The starting design was an 88-residue helical minibinder, modelled against a peptidoglycan-binding domain-containing protein from an unclassified Streptomyces.

Target sequence: MRTTPSAAPSEPTAGTPTTTDAPPAAGQHSGSPSTTPPAPASPTAPSEKRTLRRHDTGPEVVDLQRRLAQLGLWSLPLRGRYDRHLDDAAQRFQAKYGVRGDPPGVYGPATRQRLESLTS

Starting binder: NYRDAYYYVAYDFSKEAAPDASDAEKRRIYRDLTSARSVDEFFRKFNDYLRYYKGKTITREELEKILKAWENPDASDEADRLIRELLQ

Structure prediction before any mutation:
């Protein structure tokens, strides 16, 4: 087994939006009534902890499929669609490796952490 | 060229038509079906397995309808329904 050209574009771009808000020293205010930054600059940085689920598409779904294939849990094309087959494969992965903390068939933080620890 | 469709149809068939078959047998069926190099070859193999496991056959035209549905993402629910009805 070798050589699968997986096309994962780069991903973790932190580029969080900025806020423009007034200095709180005085509280809030003011000059730019733009809202505060998304405080968290989104601790949910999309590329790092994005949850994937049924109907999602894109390169993150391709990466999930590729990693499942490394474990023998995905033998279908890497189409980048979270269809029922991928839902089922994620459920099987969760059951096989005792993943808890994500809904069945949902590639959330717990499932991602376990899968990425087992694959490259 | 129905390459992706072969994988989906073979996958569903191997898991649903012979649920009590061993994992090795299911894998063999899947690999045999997905090795087909033409629709005619896929059709003959698929019908042989369908006859053996479910006692029925499908026409070439009916199979092509299912294969074409898998090519269209908007038709995948229809393809899923057709294959599940066939395998019951």
């Amino acid at each position: 087994m070798r050589t699968t050209p997986s096309a994962a574009p780069s991903e973790p771009t932190a580029g969080t939006p900025t806020t423009t808000d007034a200095p709180p020293a005085a509280g809030q205010h003011s000059g730019s009534p733009s809202t505060t930054p998304p405080a968290p600059a989104s601790p949910t940085a999309p590329s790092e902890k994005r949850t994937l689920r049924r109907h999602d598409t894109g390169p993150e779904v391709v990466d999930l499929q590729r990693r499942l294939a490394q474990l023998g849990l995905w033998s279908l094309p890497l189409r980048g669609r979270y269809d029922r087959h991928l839902d089922d494969a994620a459920q099987r992965f969760q059951a096989k490796y005792g993943v808890r903390g994500d809904p069945p068939g949902v590639y959330g933080p717990a499932t991602r952490q376990r899968l990425e620890s087992l694959t490259s | 060229n129905y390459r992706d469709a072969y994988y989906y149809v073979a996958y569903d068939f191997s898991k649903e038509a012979a649920p009590d078959a061993s994992d090795a047998e299911k894998r063999r069926i899947y690999r045999d079906l997905t090795s087909a190099r033409s629709v005619d070859e896929f059709f003959r193999k698929f019908n042989d397995y369908l006859r053996y496991y479910k006692g029925k056959t499908i026409t070439r035209e009916e199979l092509e309808k299912i294969l074409k549905a898998w090519e269209n993402p908007d038709a995948s629910d229809e393809a899923d329904r057709l294959i599940r009805e066939l395998l019951q």

Nothing was measured; every structure and outcome here was a computed prediction.

The binder's first helix lay against a target loop, with Asp4 and Tyr7 on target Pro77, Tyr8 among target Leu76, Pro77, Arg79 and His85, and Tyr11 on target Leu76 and His85. Binder Asp12 and Asp80 formed salt bridges to target Arg84, which also had the binder's own Arg84 nearby. Binder Tyr30, Trp70 and Pro73 reached target Ser75, Arg79 and Arg81, respectively. Each candidate was made by mutating the best binder so far, called the reference, and was compared with it.

Bearing Tyr8Asp, the binder was predicted to bind less strongly than the reference. The tyrosine had rested against target Leu76, Pro77, Arg79 and His85, whereas the mutant could not be placed reliably. A short, charged side chain probably could not cover that surface.

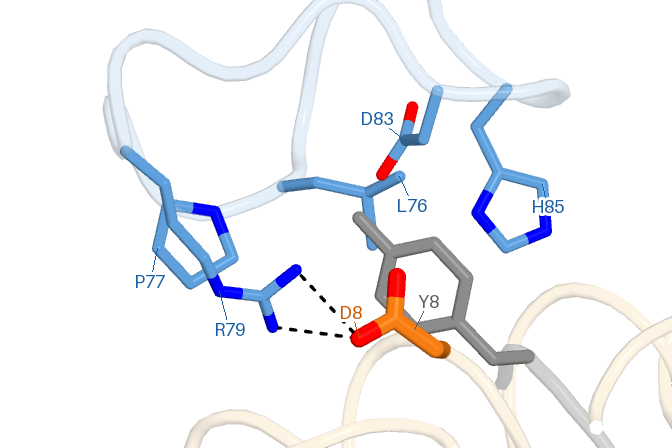
Tyr8Asp, with the old side chain in gray, the new one in orange, and target Leu76, Pro77, Arg79, Asp83 and His85 in blue. Here and below, any dashes link polar atoms that lie close in one sampled model; a bond that most other predictions lack is treated as absent in the text.

Asp4Glu + Tyr8Gln + Lys15Leu + Tyr30Leu versus the reference gave a large predicted advantage to the reference. The set removed the ring at binder position 8 and the hydroxyl with which Tyr30, in helix 2, bonded to the backbone of target Ser75. Asp4 had touched target Pro77, while Lys15 had no lasting partner. No dependable pose emerged, and the blame could not be divided.

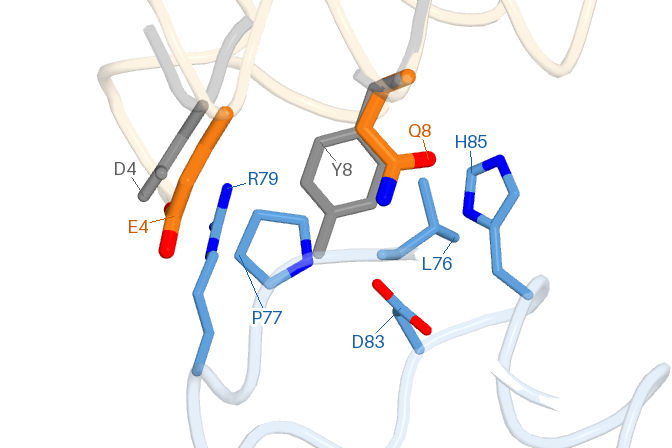
Tyr8Gln and Asp4Glu, overlaid on the earlier pose beside target Leu76, Pro77, Arg79, Asp83 and His85.

When the binder took on Asp12Tyr, its modelled engagement was severely impaired. The aspartate had paired with target Arg84 and hydrogen-bonded to target His85, and without it the binder's placement became uncertain. A bulky neutral ring seemed a poor substitute for a compact acid beside this target helix.

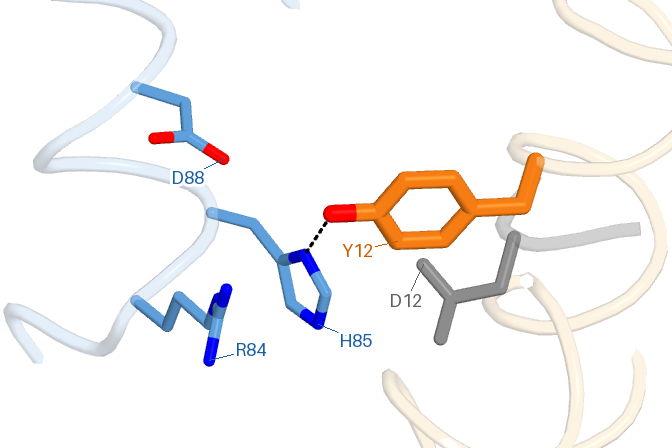
Asp12Tyr with target Arg84, His85 and Asp88.

Tyr8Gln, applied alone, yielded a far looser binder in the prediction, with no trustworthy pose. Glutamine can form hydrogen bonds but lacks the broad face that tyrosine had laid against target Leu76 and Pro77. Since both a neutral and an acidic replacement had lost, the missing ring was a likelier cause than charge.

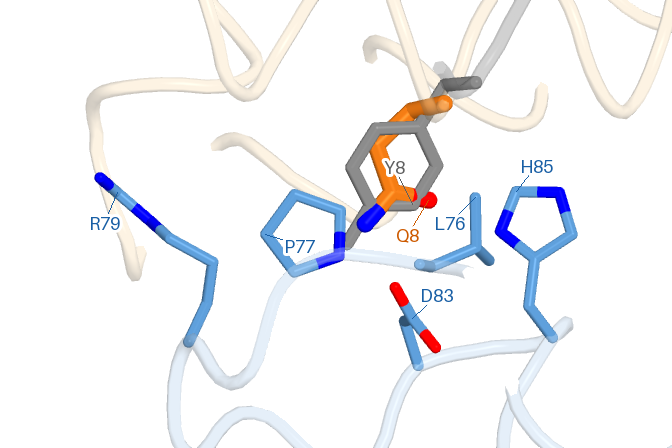
Tyr8Gln with target Leu76, Pro77, Arg79, Asp83 and His85.

With Asp4Trp included, the binder was expected to outbind the reference. The tryptophan kept the contact with target Pro77 and extended to target Arg79, plausibly because a large ring can lie along both proline and arginine. The pose shifted: binder Tyr8 gained a hydrogen bond to target Asp83, binder Trp70 lost its backbone bond to target Arg79, and the Arg84 side chains of binder and target separated. This candidate became the reference.

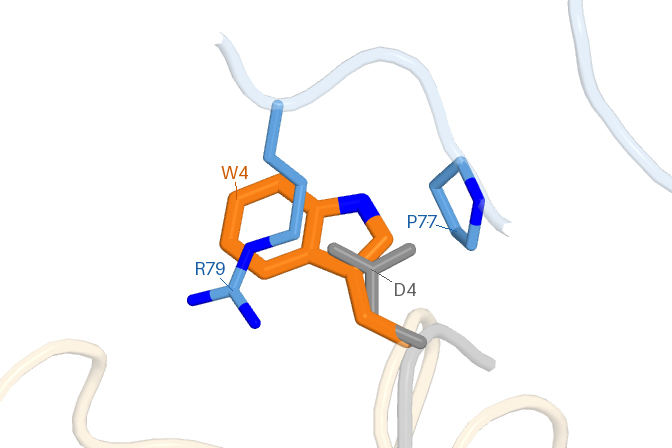
Asp4Trp beside target Pro77 and Arg79, with the old binder overlaid on the new pose.

The Ser35Pro variant was assessed next, and its computed binding was stronger than that of the reference. Neither residue at this binder loop position held a steady contact with the target, so contacts did not explain the gain. The pose moved, and proline may have stiffened the loop. The mutation was carried forward with Trp4.

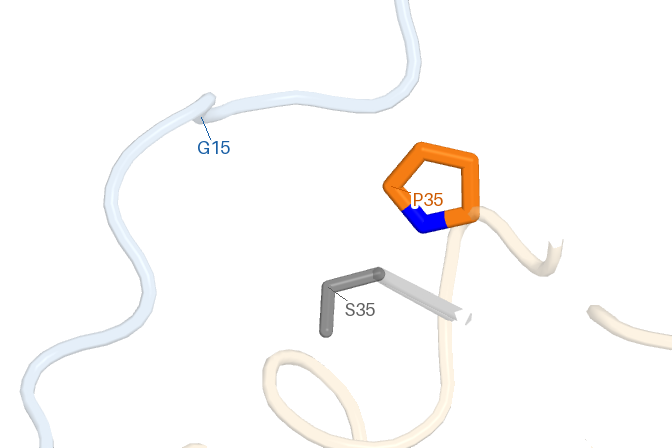
Ser35Pro and target Gly15, with the old binder overlaid on the new pose.

Bearing Asp12Gly + Tyr52His + Asp80Pro, the binder was predicted to bind far less strongly and had no well-defined placement. The acids that had paired with target Arg84 were gone, as was the helix 3 tyrosine that lay on target Thr3 and Thr4 in the reference. Glycine and proline also tend to destabilize helices, so lost charge pairing, a disturbed fold or both could have been responsible.

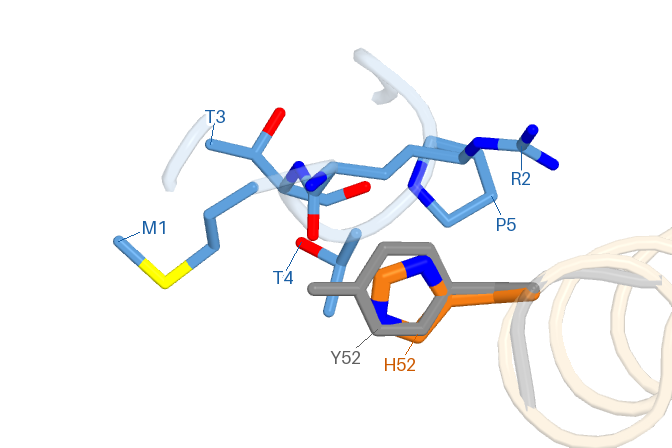
Tyr52His, overlaid on the earlier pose beside target Met1 through Pro5.

Tyr30Phe versus the reference came out in the reference's favor for predicted binding. The ring still leaned on target Ser75, but the hydrogen bond to that residue's backbone disappeared, along with the bond from binder Tyr8 to target Asp83. Because phenylalanine lacks only the hydroxyl, that group appeared to help secure the binder against the target loop.

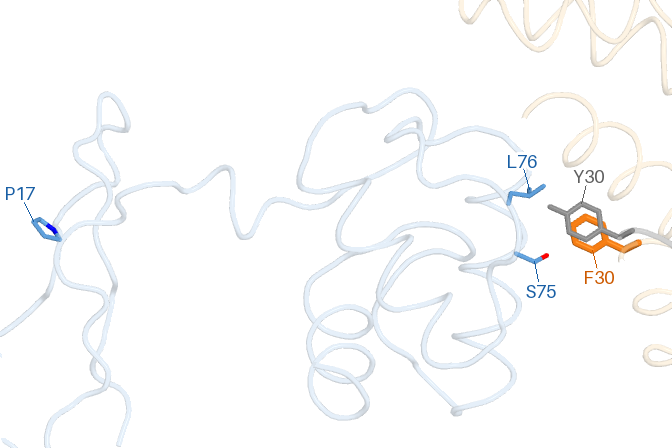
Tyr30Phe with target Pro17, Ser75 and Leu76.

When the binder took on Ser14Leu + Tyr30Phe + Tyr52Arg + Asp77Glu, its predicted engagement was greatly impaired. Phe30 again lacked the bond to target Ser75, Arg52 gave up target Thr3 and Thr4, and binder positions 14 and 77 had no stable contact before or after. In the shifted pose, binder Lys15 paired with target Asp88, while binder Tyr8 lost its bond to target Asp83. The drop exceeded that of Tyr30Phe alone, suggesting an added cost somewhere among the other mutations.

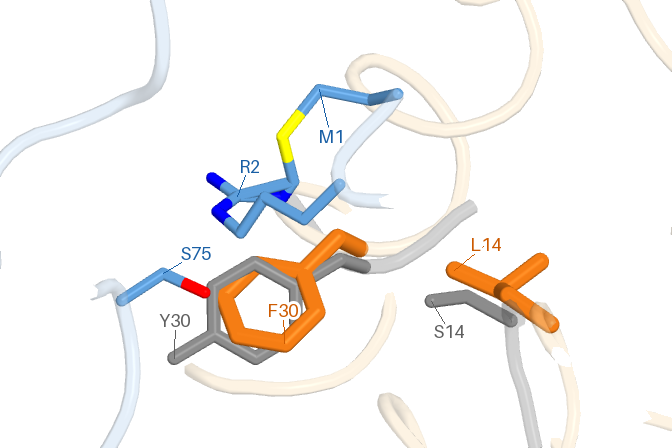
Tyr30Phe and Ser14Leu with target Met1, Arg2 and Ser75, the old binder overlaid on the new pose.

Trp4Asp + Tyr52Arg + Trp70Tyr, applied together, yielded a tighter predicted binder. Locally, contact diminished. The restored Asp4 touched only target Pro77, Arg52 left target Thr3 and Thr4, and Tyr70 in helix 4 merely grazed target Arg79 and Arg84, whereas tryptophan had rested on target His85. However, the binder resettled so that its Tyr8 hydrogen-bonded to target Arg79, its Pro73 lay against the same arginine, and its Asp12 pressed on target His85. The benefit may have come from this new seating, though no single mutation could be credited. The candidate became the reference, with Pro35 retained.

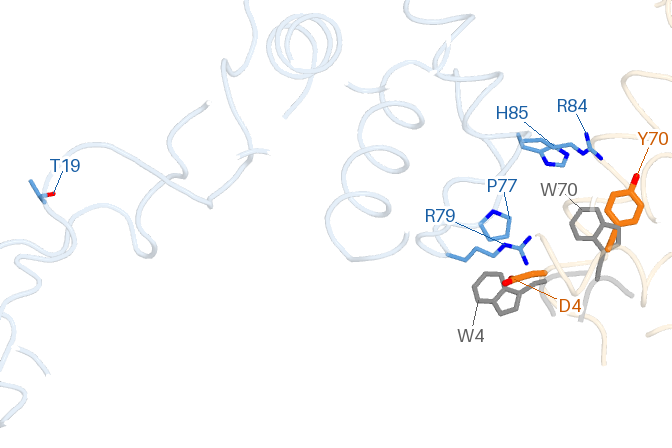
Trp4Asp and Trp70Tyr with target Thr19, Pro77, Arg79, Arg84 and His85.

With Asp4Glu + Asp12Glu + Tyr30Trp included, the binder was expected to fall far short of the reference, and no convincing pose was found. Each mutation kept the chemical class but enlarged a side chain already in contact: Asp4 with target Pro77, Asp12 with target Arg84 and His85, and Tyr30 with target Ser75 and Leu76. Exact reach and shape probably mattered at one or more of these positions.

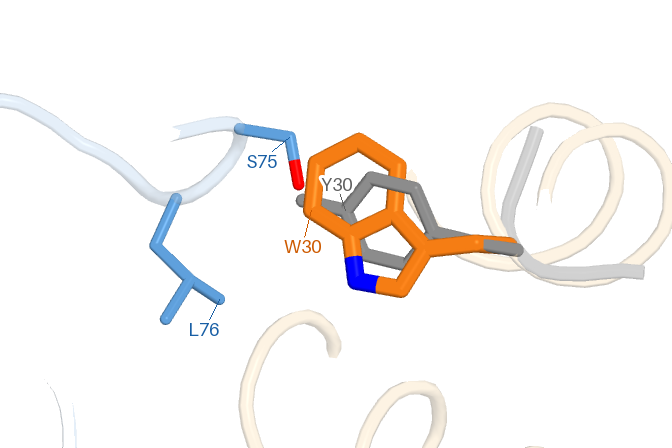
Tyr30Trp, overlaid on the earlier pose beside target Ser75 and Leu76.

For the binder's Arg84Asp variant, computed binding was weaker than that of the reference. The arginine, in helix 5, had no persistent target contact at this stage. The aspartate formed a salt bridge with target Arg84, and as the pose shifted, binder Tyr70 gained a backbone hydrogen bond to target Arg79. These apparently favorable contacts left the loss unexplained.

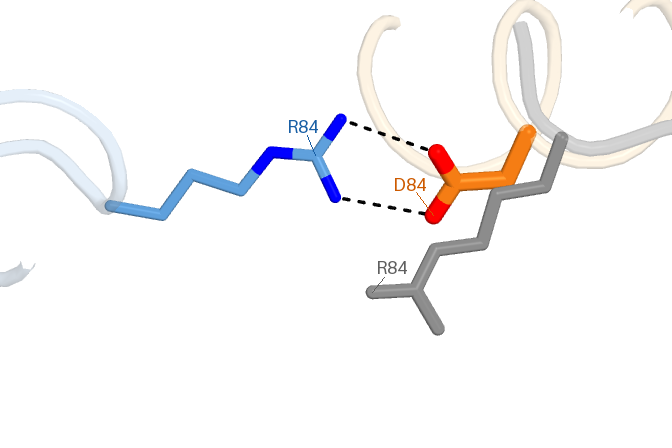
Binder Arg84Asp and target Arg84, with the old binder overlaid on the new pose.

Bearing Asp80Asn, the binder held the target far less strongly in the prediction. This helix 5 residue still lay against target Arg84, but its salt bridge became a hydrogen bond. New bonds from binder Tyr70 to target Arg79 and Arg84 did not compensate. Asparagine is nearly the same size as aspartate, so the result pointed to the negative charge itself.

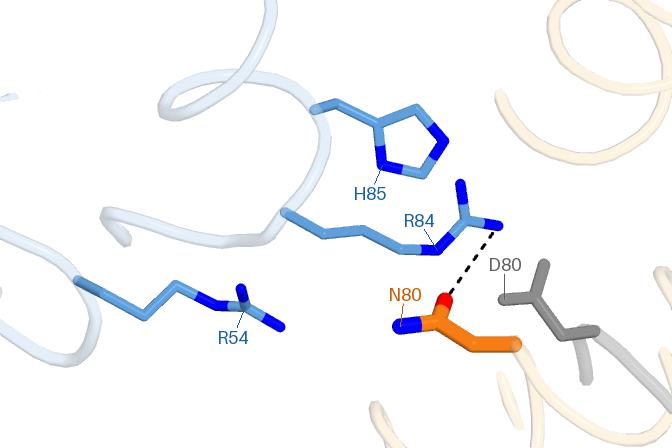
Asp80Asn with target Arg54, Arg84 and His85.

Pro73Trp versus the reference left the predicted advantage with the reference. The loop proline had fitted against target Arg79 and Arg81, while tryptophan reached only Arg81. Binder Tyr8 also lost its hydrogen bond to target Arg79, and binder Asp12 its packing against target His85. The compact proline may have allowed a fit that the larger ring disturbed.

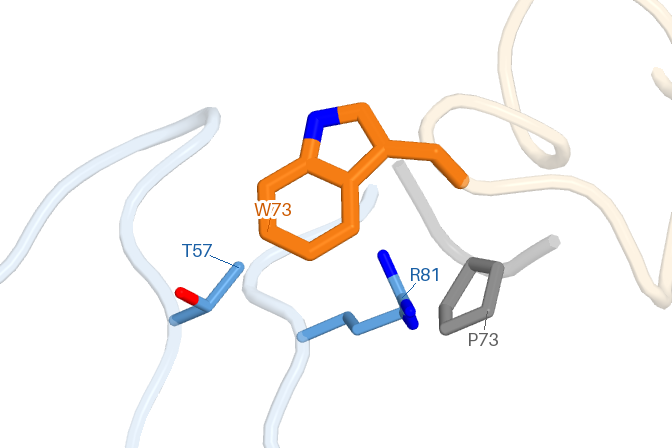
Pro73Trp with target Thr57 and Arg81, the old binder overlaid on the new pose.

When the binder took on Tyr11Gln + Tyr30Asn + Pro73Asp, its modelled engagement was sharply impaired. Gln11 kept target Leu76 but lost target His85, and Asn30 only brushed target Ser75. Asp73 formed salt bridges with target Arg79 and Arg81, and binder Lys15 with target Asp88, although the Arg84 residues of both chains drew close again. The new charge pairs seemingly could not offset the combined loss of the tyrosines and proline.

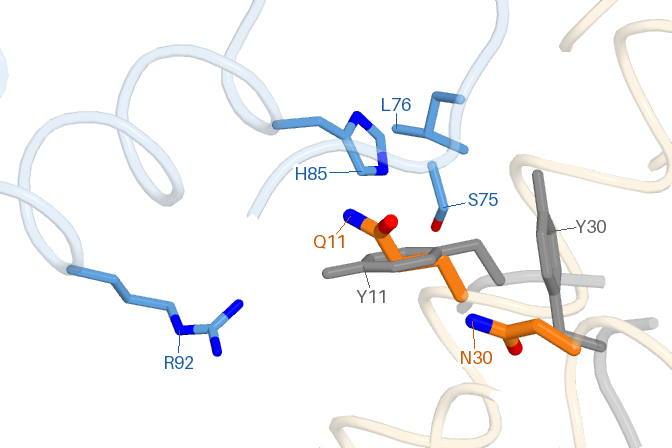
Tyr11Gln and Tyr30Asn with target Ser75, Leu76, His85 and Arg92.

Lys15Arg + Asp20Gly + Ala75Arg + Arg84Asp, applied to the reference, yielded a binder predicted to be tighter. Arg15 in helix 1 came near the like-charged target Arg92, where lysine had made no regular contact, and binder loop positions 20 and 75 remained without steady partners. Binder Asp84 paired with target Arg84. In the shifted pose, binder Tyr70 gained a backbone bond to target Arg79 and packing against target His85, and binder Pro73 gained a backbone bond to target Arg81. Arg84Asp alone had lost against the same reference, so the gain apparently required at least one of its companions. All four were kept.

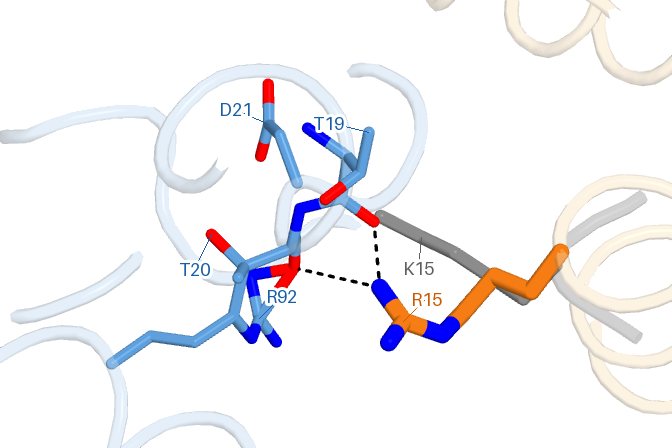
Lys15Arg with target Thr19, Thr20, Asp21 and Arg92, the old binder overlaid on the new pose.

That candidate was the best overall, with a confidently modelled interface and far better predicted binding than the start. It carried Lys15Arg + Asp20Gly + Ser35Pro + Tyr52Arg + Trp70Tyr + Ala75Arg + Arg84Asp.

Final binder: NYRDAYYYVAYDFSREAAPGASDAEKRRIYRDLTPARSVDEFFRKFNDYLRRYKGKTITREELEKILKAYENPDRSDEADRLIDELLQ

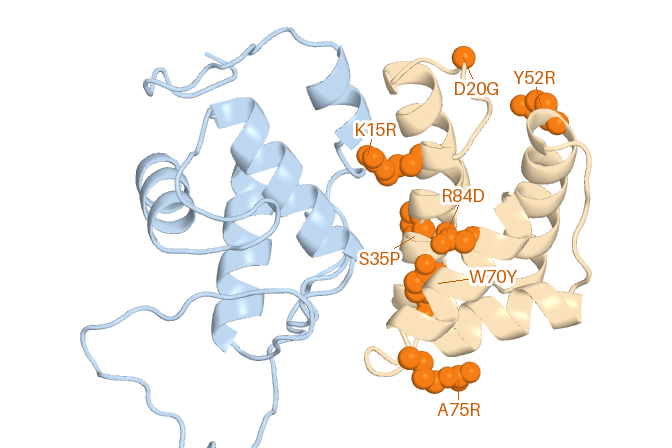
The final complex, with the target in pale blue, the binder in pale orange, and side chains that differ from the start as orange spheres.

Against this target, the predictions favored tyrosines over the patch formed by target Leu76, Pro77 and His85, supplied by binder positions 7, 8 and 11, with the clearest evidence at position 8. They also favored a tyrosine at binder position 30 to bond with the backbone of target Ser75, aspartate at 80 to pair with target Arg84, and proline at 73 beside target Arg79 and Arg81. Aspartate was preferred at binder position 12, where it ended up engaging target His85. In the final model, binder Asp4, Asp74, Asp77 and Asp84 paired with target Arg79, Arg81, Arg54 and Arg84, respectively, though none was shown to help on its own. Binder position 4 accommodated tryptophan or aspartate depending on context, and Pro35 helped without direct contact. The predictions disfavored trading the interface tyrosines for smaller polar residues, removing the Tyr30 hydroxyl, replacing Asp12 or Asp80, and adding salt bridges at the expense of existing packing.